# Designing a nanobody against an ABM domain-containing protein

Target, an ABM domain-containing protein: MYTHIVSFKVKEGEGITFVELQKFEELTEAKPAGLDHFHIFKDRNEKNRYFLVEYWNSKEDKDRVESSKEHHLFHEHRKLIIDQKYETYECDVII

Starting nanobody, numbered sequentially along its chain: QVQLVESGGGLVQPGRSLRLSCAASGYISSDALWAWYRQAPGKQRELVASIFGSGVTTYADSVKGRFTISRDNGKNTVYLQMNSLKPEDTAVYYCNVNPKDYWGQGTQVTVSS

All structures here are modeled rather than measured, so read every effect on binding as a prediction.

## Trial 1

Q: What happens when the nanobody's CDR1 receives p.Ala32Gly and p.Leu33Gly?

A: Predicted affinity is lower, so the starting design remains the parent sequence. Leu33 originally rests against target Phe24 and His77, while Ala32 only grazes Phe24. The variant cannot be placed reliably, but lost hydrophobic surface and a floppier loop are plausible causes.

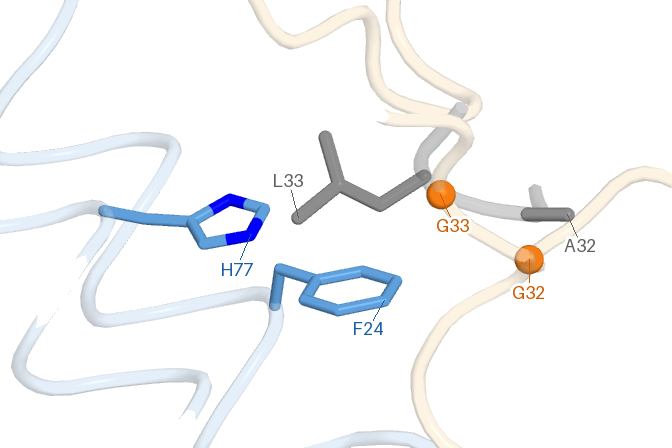
Substitutions p.Ala32Gly and p.Leu33Gly near target Phe24 and His77, with old side chains in gray, new ones in orange and target residues in blue. Only one of the repeated predictions is pictured each time, with dashes for its possible hydrogen bonds; some don't hold up in repeat predictions, and the text doesn't count them.

## Trial 2

Q: How does p.Asn98Tyr in CDR3 affect binding?

A: Predicted binding is essentially unchanged, and Asn98 stays. Asparagine contacts target Phe24; tyrosine also reaches Glu70, Leu73 and Phe74 and hydrogen-bonds to the Glu70 backbone. These extra contacts bring no evident benefit.

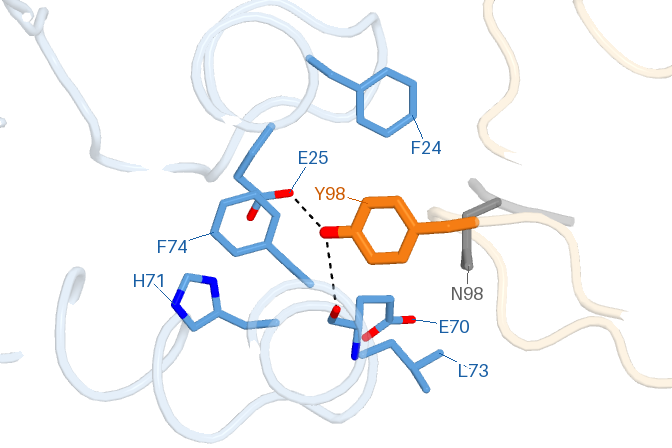
Substitution p.Asn98Tyr with target Phe24, Glu70, Leu73 and Phe74.

## Trial 3

Q: What follows from p.Leu33Val in CDR1 with p.Ser50His in CDR2?

A: The pair is predicted to impair binding severely and is dropped. In the parent sequence, Leu33 meets target Phe24 and His77, and Ser50 lies at the edge of His77. The variant's position on the target is uncertain. Valine may be too short, histidine too bulky, or both.

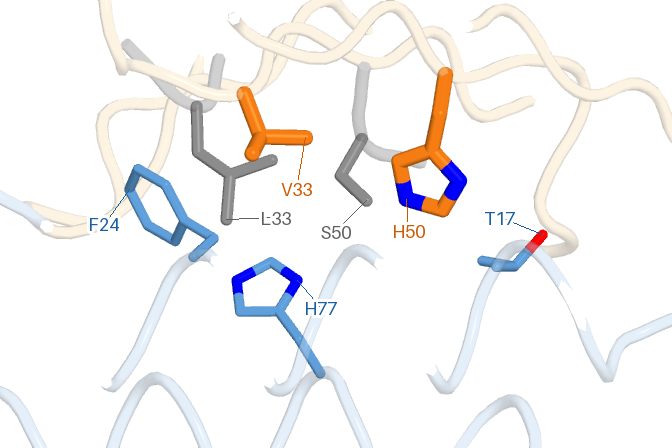
Substitutions p.Leu33Val and p.Ser50His near target Phe24 and His77.

## Trial 4

Q: What does p.Asp31Val in CDR1 do?

A: Predicted affinity stays about the same, so Asp31 is retained. Both side chains merely brush target Phe24, which suggests that this position is too peripheral for the switch from charged to hydrophobic to matter.

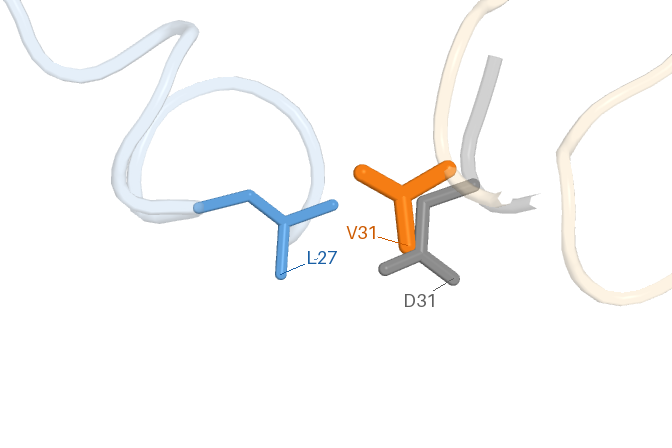
Substitution p.Asp31Val near target Leu27.

## Trial 5

Q: What is the effect of p.Ser50Gly in CDR2?

A: Predicted affinity is much higher, and this variant becomes the parent sequence. Neither serine nor glycine makes much contact with target His77, but the neighbors change. The nanobody's Phe52 now leans on His77, and its Thr58 hydrogen-bonds to it. Removing the serine side chain probably lets the surfaces settle together around that histidine. The gain comes despite the nanobody losing Asp61's salt bridge to target Lys11 and Asn98's contact with target Phe24.

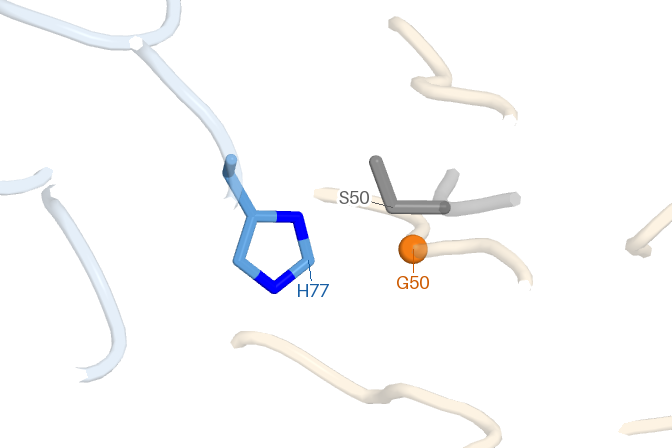
Substitution p.Ser50Gly beside target His77.

## Trial 6

Q: How does CDR1 respond to p.Asp31Leu and p.Leu33Ile?

A: This variant is predicted to bind worse and is set aside. Leu31 reaches target Thr28, which aspartate only skims. Ile33 keeps leucine's contact with target Phe24 but loses His77, and the nanobody's Tyr37 leaves target Leu73. Isoleucine's branching near the backbone may fit poorly, though the two effects cannot be separated.

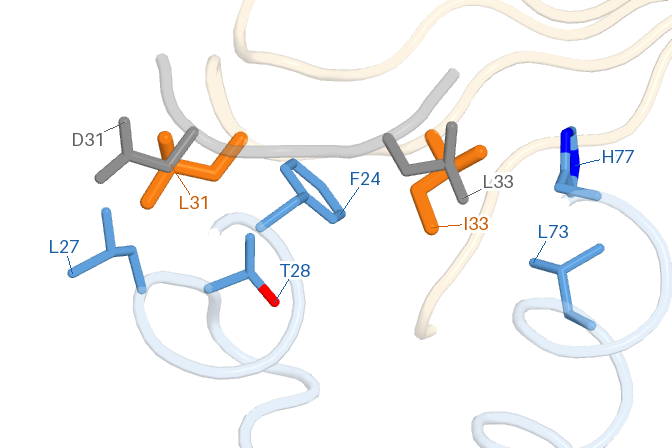
Substitutions p.Asp31Leu and p.Leu33Ile with target Phe24, Thr28 and His77.

## Trial 7

Q: What results from p.Thr58Ala in CDR2 together with p.Asn98Tyr in CDR3?

A: Predicted affinity decreases sharply, and neither substitution is kept. Ala58 touches target Leu80 but gives up threonine's Leu21 contact and His77 hydrogen bond. The nanobody's Phe52 also leaves target Phe24 and His77. Tyr98 again spreads over target Phe24, Glu70, Leu73 and Phe74, where asparagine makes little contact. Because Tyr98 is neutral in trial 2, suspicion falls on Ala58, although that comparison uses a different parent sequence.

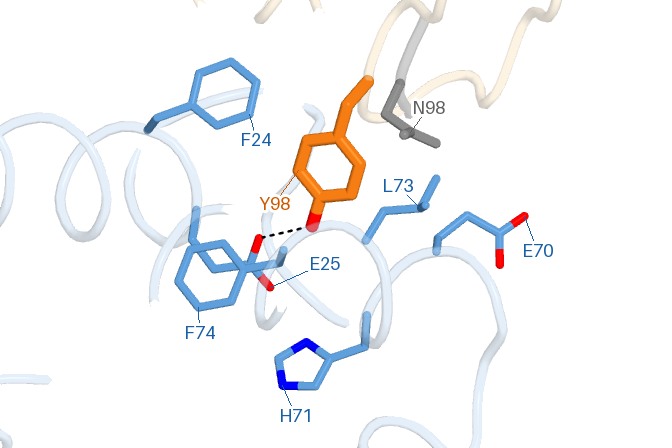
Substitution p.Asn98Tyr with target Phe24, Glu70, Leu73 and Phe74.

## Trial 8

Q: How do p.Thr58Tyr in CDR2 and p.Pro99Arg in CDR3 fare?

A: Predicted binding is improved, and both enter the parent sequence. Tyr58 preserves the hydrogen bond to target His77 and trades threonine's Leu21 contact for a broad surface across Thr17, His77, Leu80 and Ile81. Where Pro99 has no lasting contact, Arg99 lies along target Phe24, Glu70, Leu73 and Phe74 and forms a salt bridge with Glu25. The nanobody's Tyr37 also shifts its hydrogen bond from target Glu76 to His77. Both new side chains combine a nonpolar body with a polar tip, and either could drive the gain.

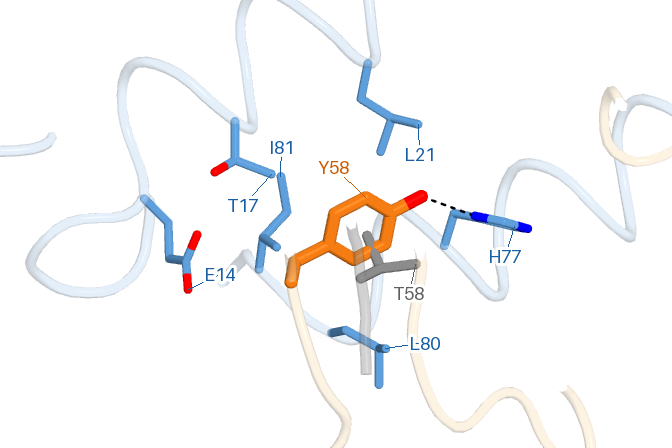
Substitution p.Thr58Tyr with target Thr17, His77, Leu80 and Ile81.

## Trial 9

Q: What happens with p.Tyr58Gln in CDR2 and p.Asn98Lys in CDR3?

A: Predicted affinity is far lower, so the parent sequence stands. Gln58 hydrogen-bonds to target His77, including its backbone, and touches Leu80, but loses tyrosine's contacts with Thr17 and Ile81. Lys98 keeps target Phe24, adds Leu73 and bonds to His77, while the nanobody's Tyr37 loses its own His77 bond. The new hydrogen bonds may not repay the lost ring, or lysine's charge may be costly to bury.

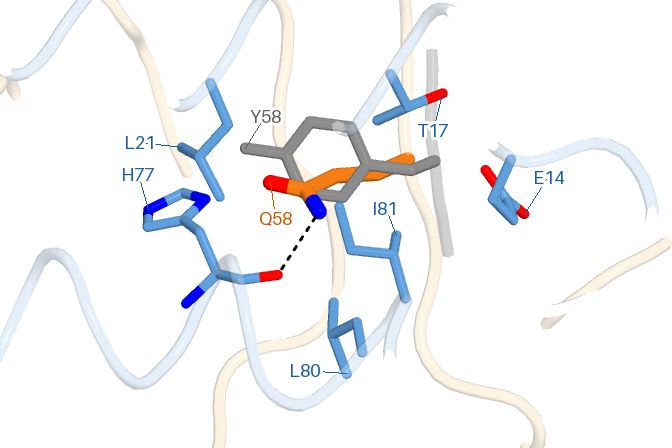
Substitution p.Tyr58Gln with target Thr17, His77, Leu80 and Ile81.

## Trial 10

Q: What do p.Phe52Leu and p.Tyr59Arg, both in CDR2, do?

A: Predicted affinity increases, and both are carried forward. Leu52 meets target Glu20 and Leu21 just as phenylalanine does. Arg59, like tyrosine, skims target Leu80, and it also comes near Glu14. The contacts offer no clear explanation; an easier fit for leucine or a loose attraction between arginine and the acidic surface is possible.

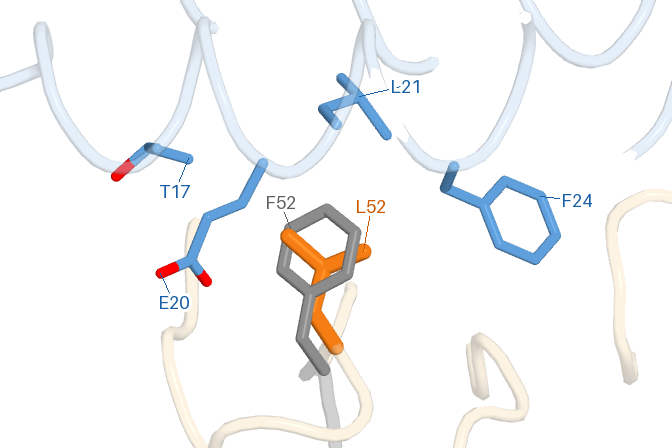
Substitution p.Phe52Leu with target Glu20, Leu21 and Phe24.

## Trial 11

Q: What is the consequence of p.Asp101Asn in CDR3?

A: Predicted affinity hardly moves, and Asp101 stays. Asparagine still touches target Lys69 but cannot form aspartate's salt bridge, while the nanobody's Arg99 gains contact with target Glu29. The Lys69 bridge appears dispensable, perhaps because water competes for both charges.

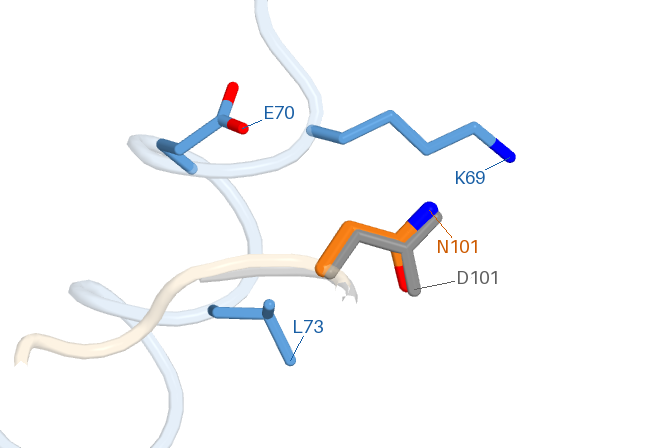
Substitution p.Asp101Asn with target Lys69, Glu70 and Leu73.

## Trial 12

Q: How does the design respond to p.Tyr58Thr in CDR2 with p.Arg99Leu in CDR3?

A: Predicted binding is reduced, and both are discarded. Thr58 retains only target Ile81 from tyrosine's footprint and makes no His77 hydrogen bond. Leu99 covers target Phe24, Glu70, Leu73 and Phe74 as arginine does, but cannot pair with Glu25. The nanobody's Ser54 also loses its hydrogen bond to target Glu20. Any of these losses could contribute.

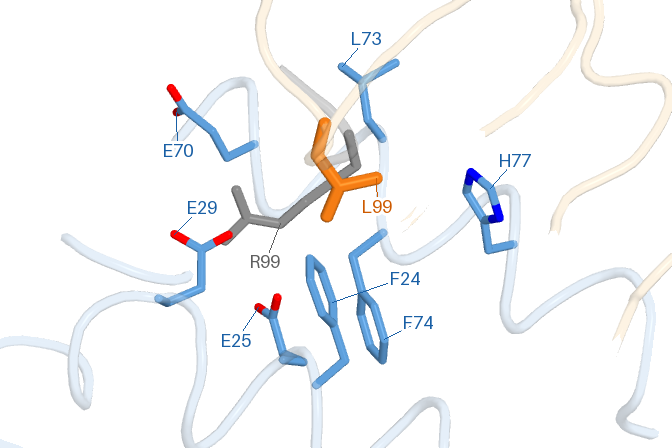
Substitution p.Arg99Leu with target Phe24, Glu25, Glu70, Leu73 and Phe74.

## Trial 13

Q: What does p.Tyr58Leu in CDR2 do on its own?

A: It is predicted to impair binding, so Tyr58 remains. Leucine still touches target Thr17, His77 and Ile81, but misses Leu80 and cannot hydrogen-bond to His77. The nanobody's Tyr37 loses its bond to that histidine too. Hydrophobicity alone seems insufficient here, whereas tyrosine supplies both a broad ring and a hydroxyl.

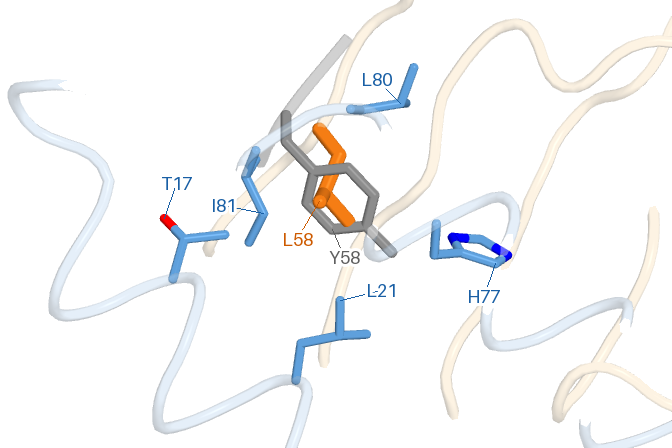
Substitution p.Tyr58Leu with target Thr17, His77, Leu80 and Ile81.

## Trial 14

Q: What is the effect of p.Arg99Trp in CDR3?

A: Predicted affinity is lower, and Arg99 is retained. Tryptophan keeps arginine's neighbors and extends to target Leu21 and His77, yet it touches Glu25 without a salt bridge. The nanobody's Leu33 also loses contact with target His77. The wider footprint apparently fails to offset the missing charge, the crowding of Leu33, or both.

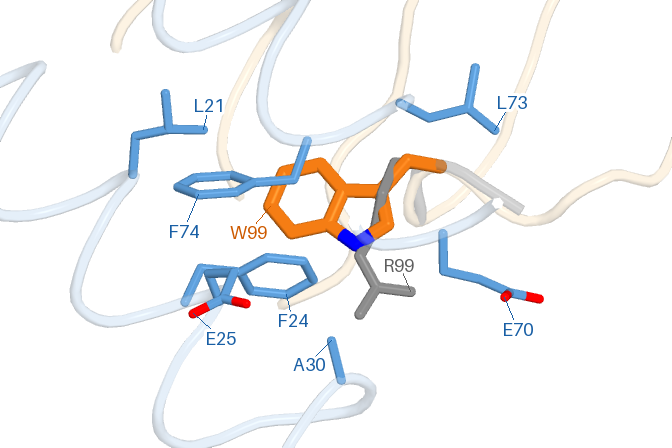
Substitution p.Arg99Trp with target Leu21, Phe24, Glu25, Leu73 and Phe74.

## Trial 15

Q: What comes of p.Asp31Val in CDR1 plus p.Val56Asn in CDR2?

A: Predicted binding is about the same, and the parent sequence is kept. Position 31 still only grazes target Phe24. Asn56 maintains valine's contact with target Thr17 and hydrogen-bonds to Glu20, as the backbones of the nanobody's Gly53 and Ser54 now do. Such bonds may simply replace bonds to water.

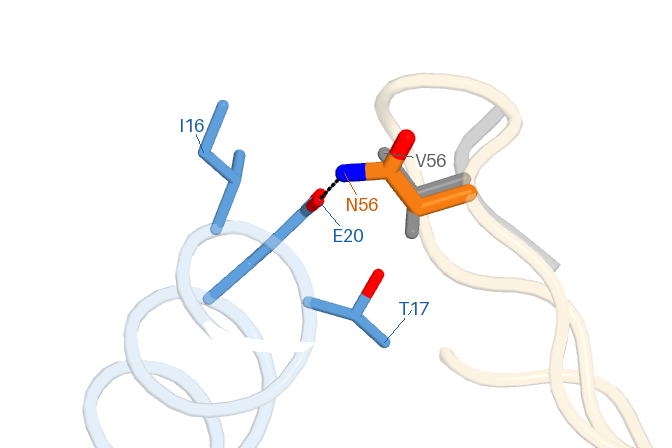
Substitution p.Val56Asn with target Ile16, Thr17 and Glu20.

## Trial 16

Q: How do p.Leu52Phe and p.Thr57Val in CDR2 affect binding?

A: The variant is predicted to bind worse and is not adopted. Phe52 has the same partners as leucine, target Glu20 and Leu21. Val57 skims target Thr17, as threonine does, and Glu14 as well. These contacts leave the decline unexplained. With trial 10, the result hints that leucine suits position 52 better than phenylalanine, but each comparison includes a second substitution.

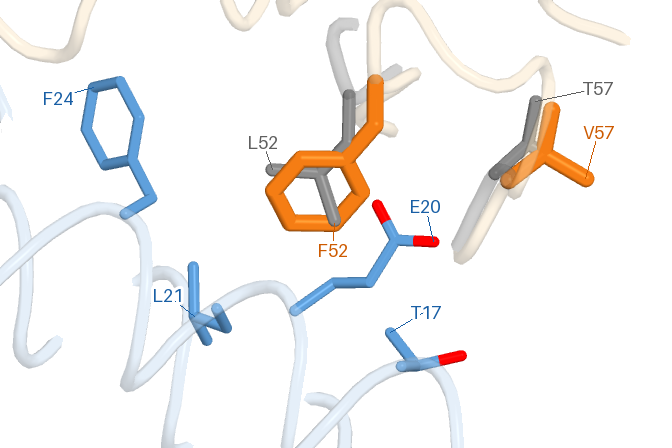
Substitutions p.Leu52Phe and p.Thr57Val with target Thr17, Glu20 and Leu21.

## Trial 17

Q: What follows from p.Ala35Gln in CDR1 and p.Arg99Phe in CDR3?

A: Predicted affinity decreases, so both are left behind. Gln35 presses against target His77, which alanine scarcely reaches. Phe99 adds His77 to arginine's contacts but forfeits the salt bridge to target Glu25, and the nanobody's Leu33 again loses His77. The resemblance to trial 14 suggests lost charge or crowding, though Gln35 may share the responsibility.

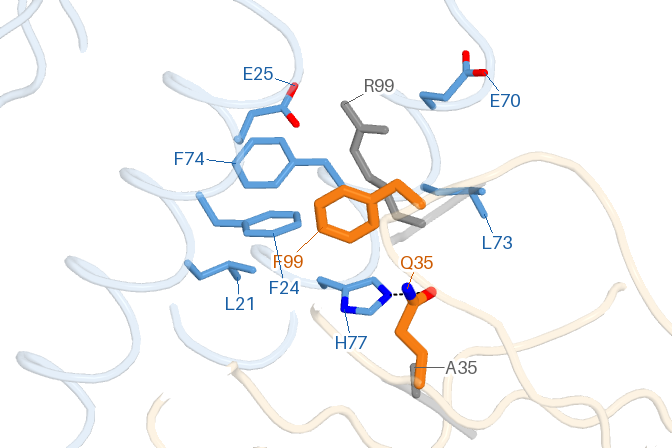
Substitutions p.Ala35Gln and p.Arg99Phe with target Phe24, Glu25, Phe74 and His77.

## Trial 18

Q: What does p.Leu52Ile in CDR2 change?

A: Predicted binding is effectively unchanged, and Leu52 stays. Isoleucine keeps target Glu20 and Leu21 and adds Phe24, while the nanobody's Tyr37 slips off target Leu73. This site seems to accept either aliphatic shape.

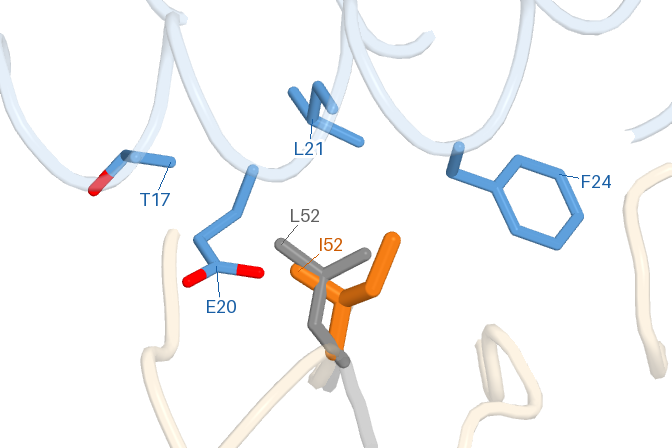
Substitution p.Leu52Ile with target Glu20, Leu21 and Phe24.

## Trial 19

Q: How does p.Val56Ser in CDR2 fare?

A: Predicted affinity is similar, so Val56 remains. Serine exchanges valine's contact with target Thr17 for a hydrogen bond to Glu20. As in trial 15, a polar residue is tolerated here without a clear advantage.

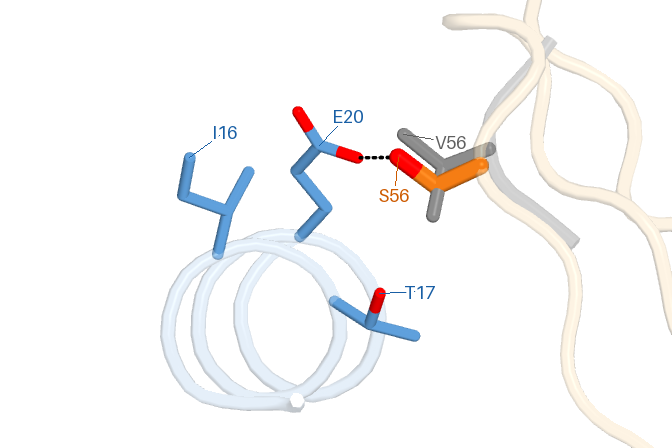
Substitution p.Val56Ser with target Ile16, Thr17 and Glu20.

## The final design

The best design overall comes from trial 10 and carries p.Ser50Gly, p.Phe52Leu, p.Thr58Tyr, p.Tyr59Arg and p.Pro99Arg. It is predicted to bind far better than the starting nanobody, with a confidently modeled interface.

Final sequence: QVQLVESGGGLVQPGRSLRLSCAASGYISSDALWAWYRQAPGKQRELVAGILGSGVTYRADSVKGRFTISRDNGKNTVYLQMNSLKPEDTAVYYCNVNRKDYWGQGTQVTVSS

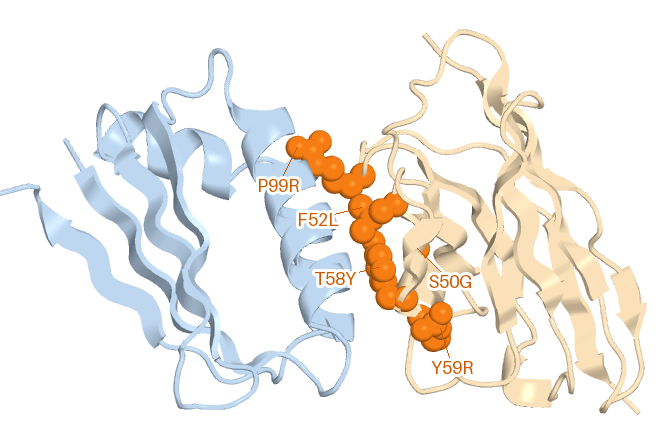
The final complex, with the target in pale blue, the nanobody in pale orange and side chains that differ from the start as orange spheres.

## What this target wants from a binder

The predictions favor a close fit to the target's helical surface around Phe24 and His77. On the nanobody, that means glycine at position 50, apparently to leave room, and leucine at 33 to touch both residues. Framework Tyr37 and Leu47 also meet target His77, though neither is varied here.

Two larger nanobody side chains pair surface contact with a polar interaction. Tyr58 covers target Thr17, Leu80 and Ile81 while hydrogen-bonding to His77. Arg99 lies along target Phe24, Leu73 and Phe74 and pairs with Glu25. At nanobody position 52, leucine or isoleucine suits target Glu20 and Leu21. Arg59 accompanies a predicted gain, but its own contribution is unresolved.

The predictions argue against replacing the nanobody's Tyr58 with a smaller residue, removing the charge at 99, or adding bulk that crowds target His77. Every variant that replaces Leu33 also fares worse, though always with a second substitution. Nanobody positions 31, 56 and 101 look more tolerant, and extra contacts alone do not ensure higher predicted affinity.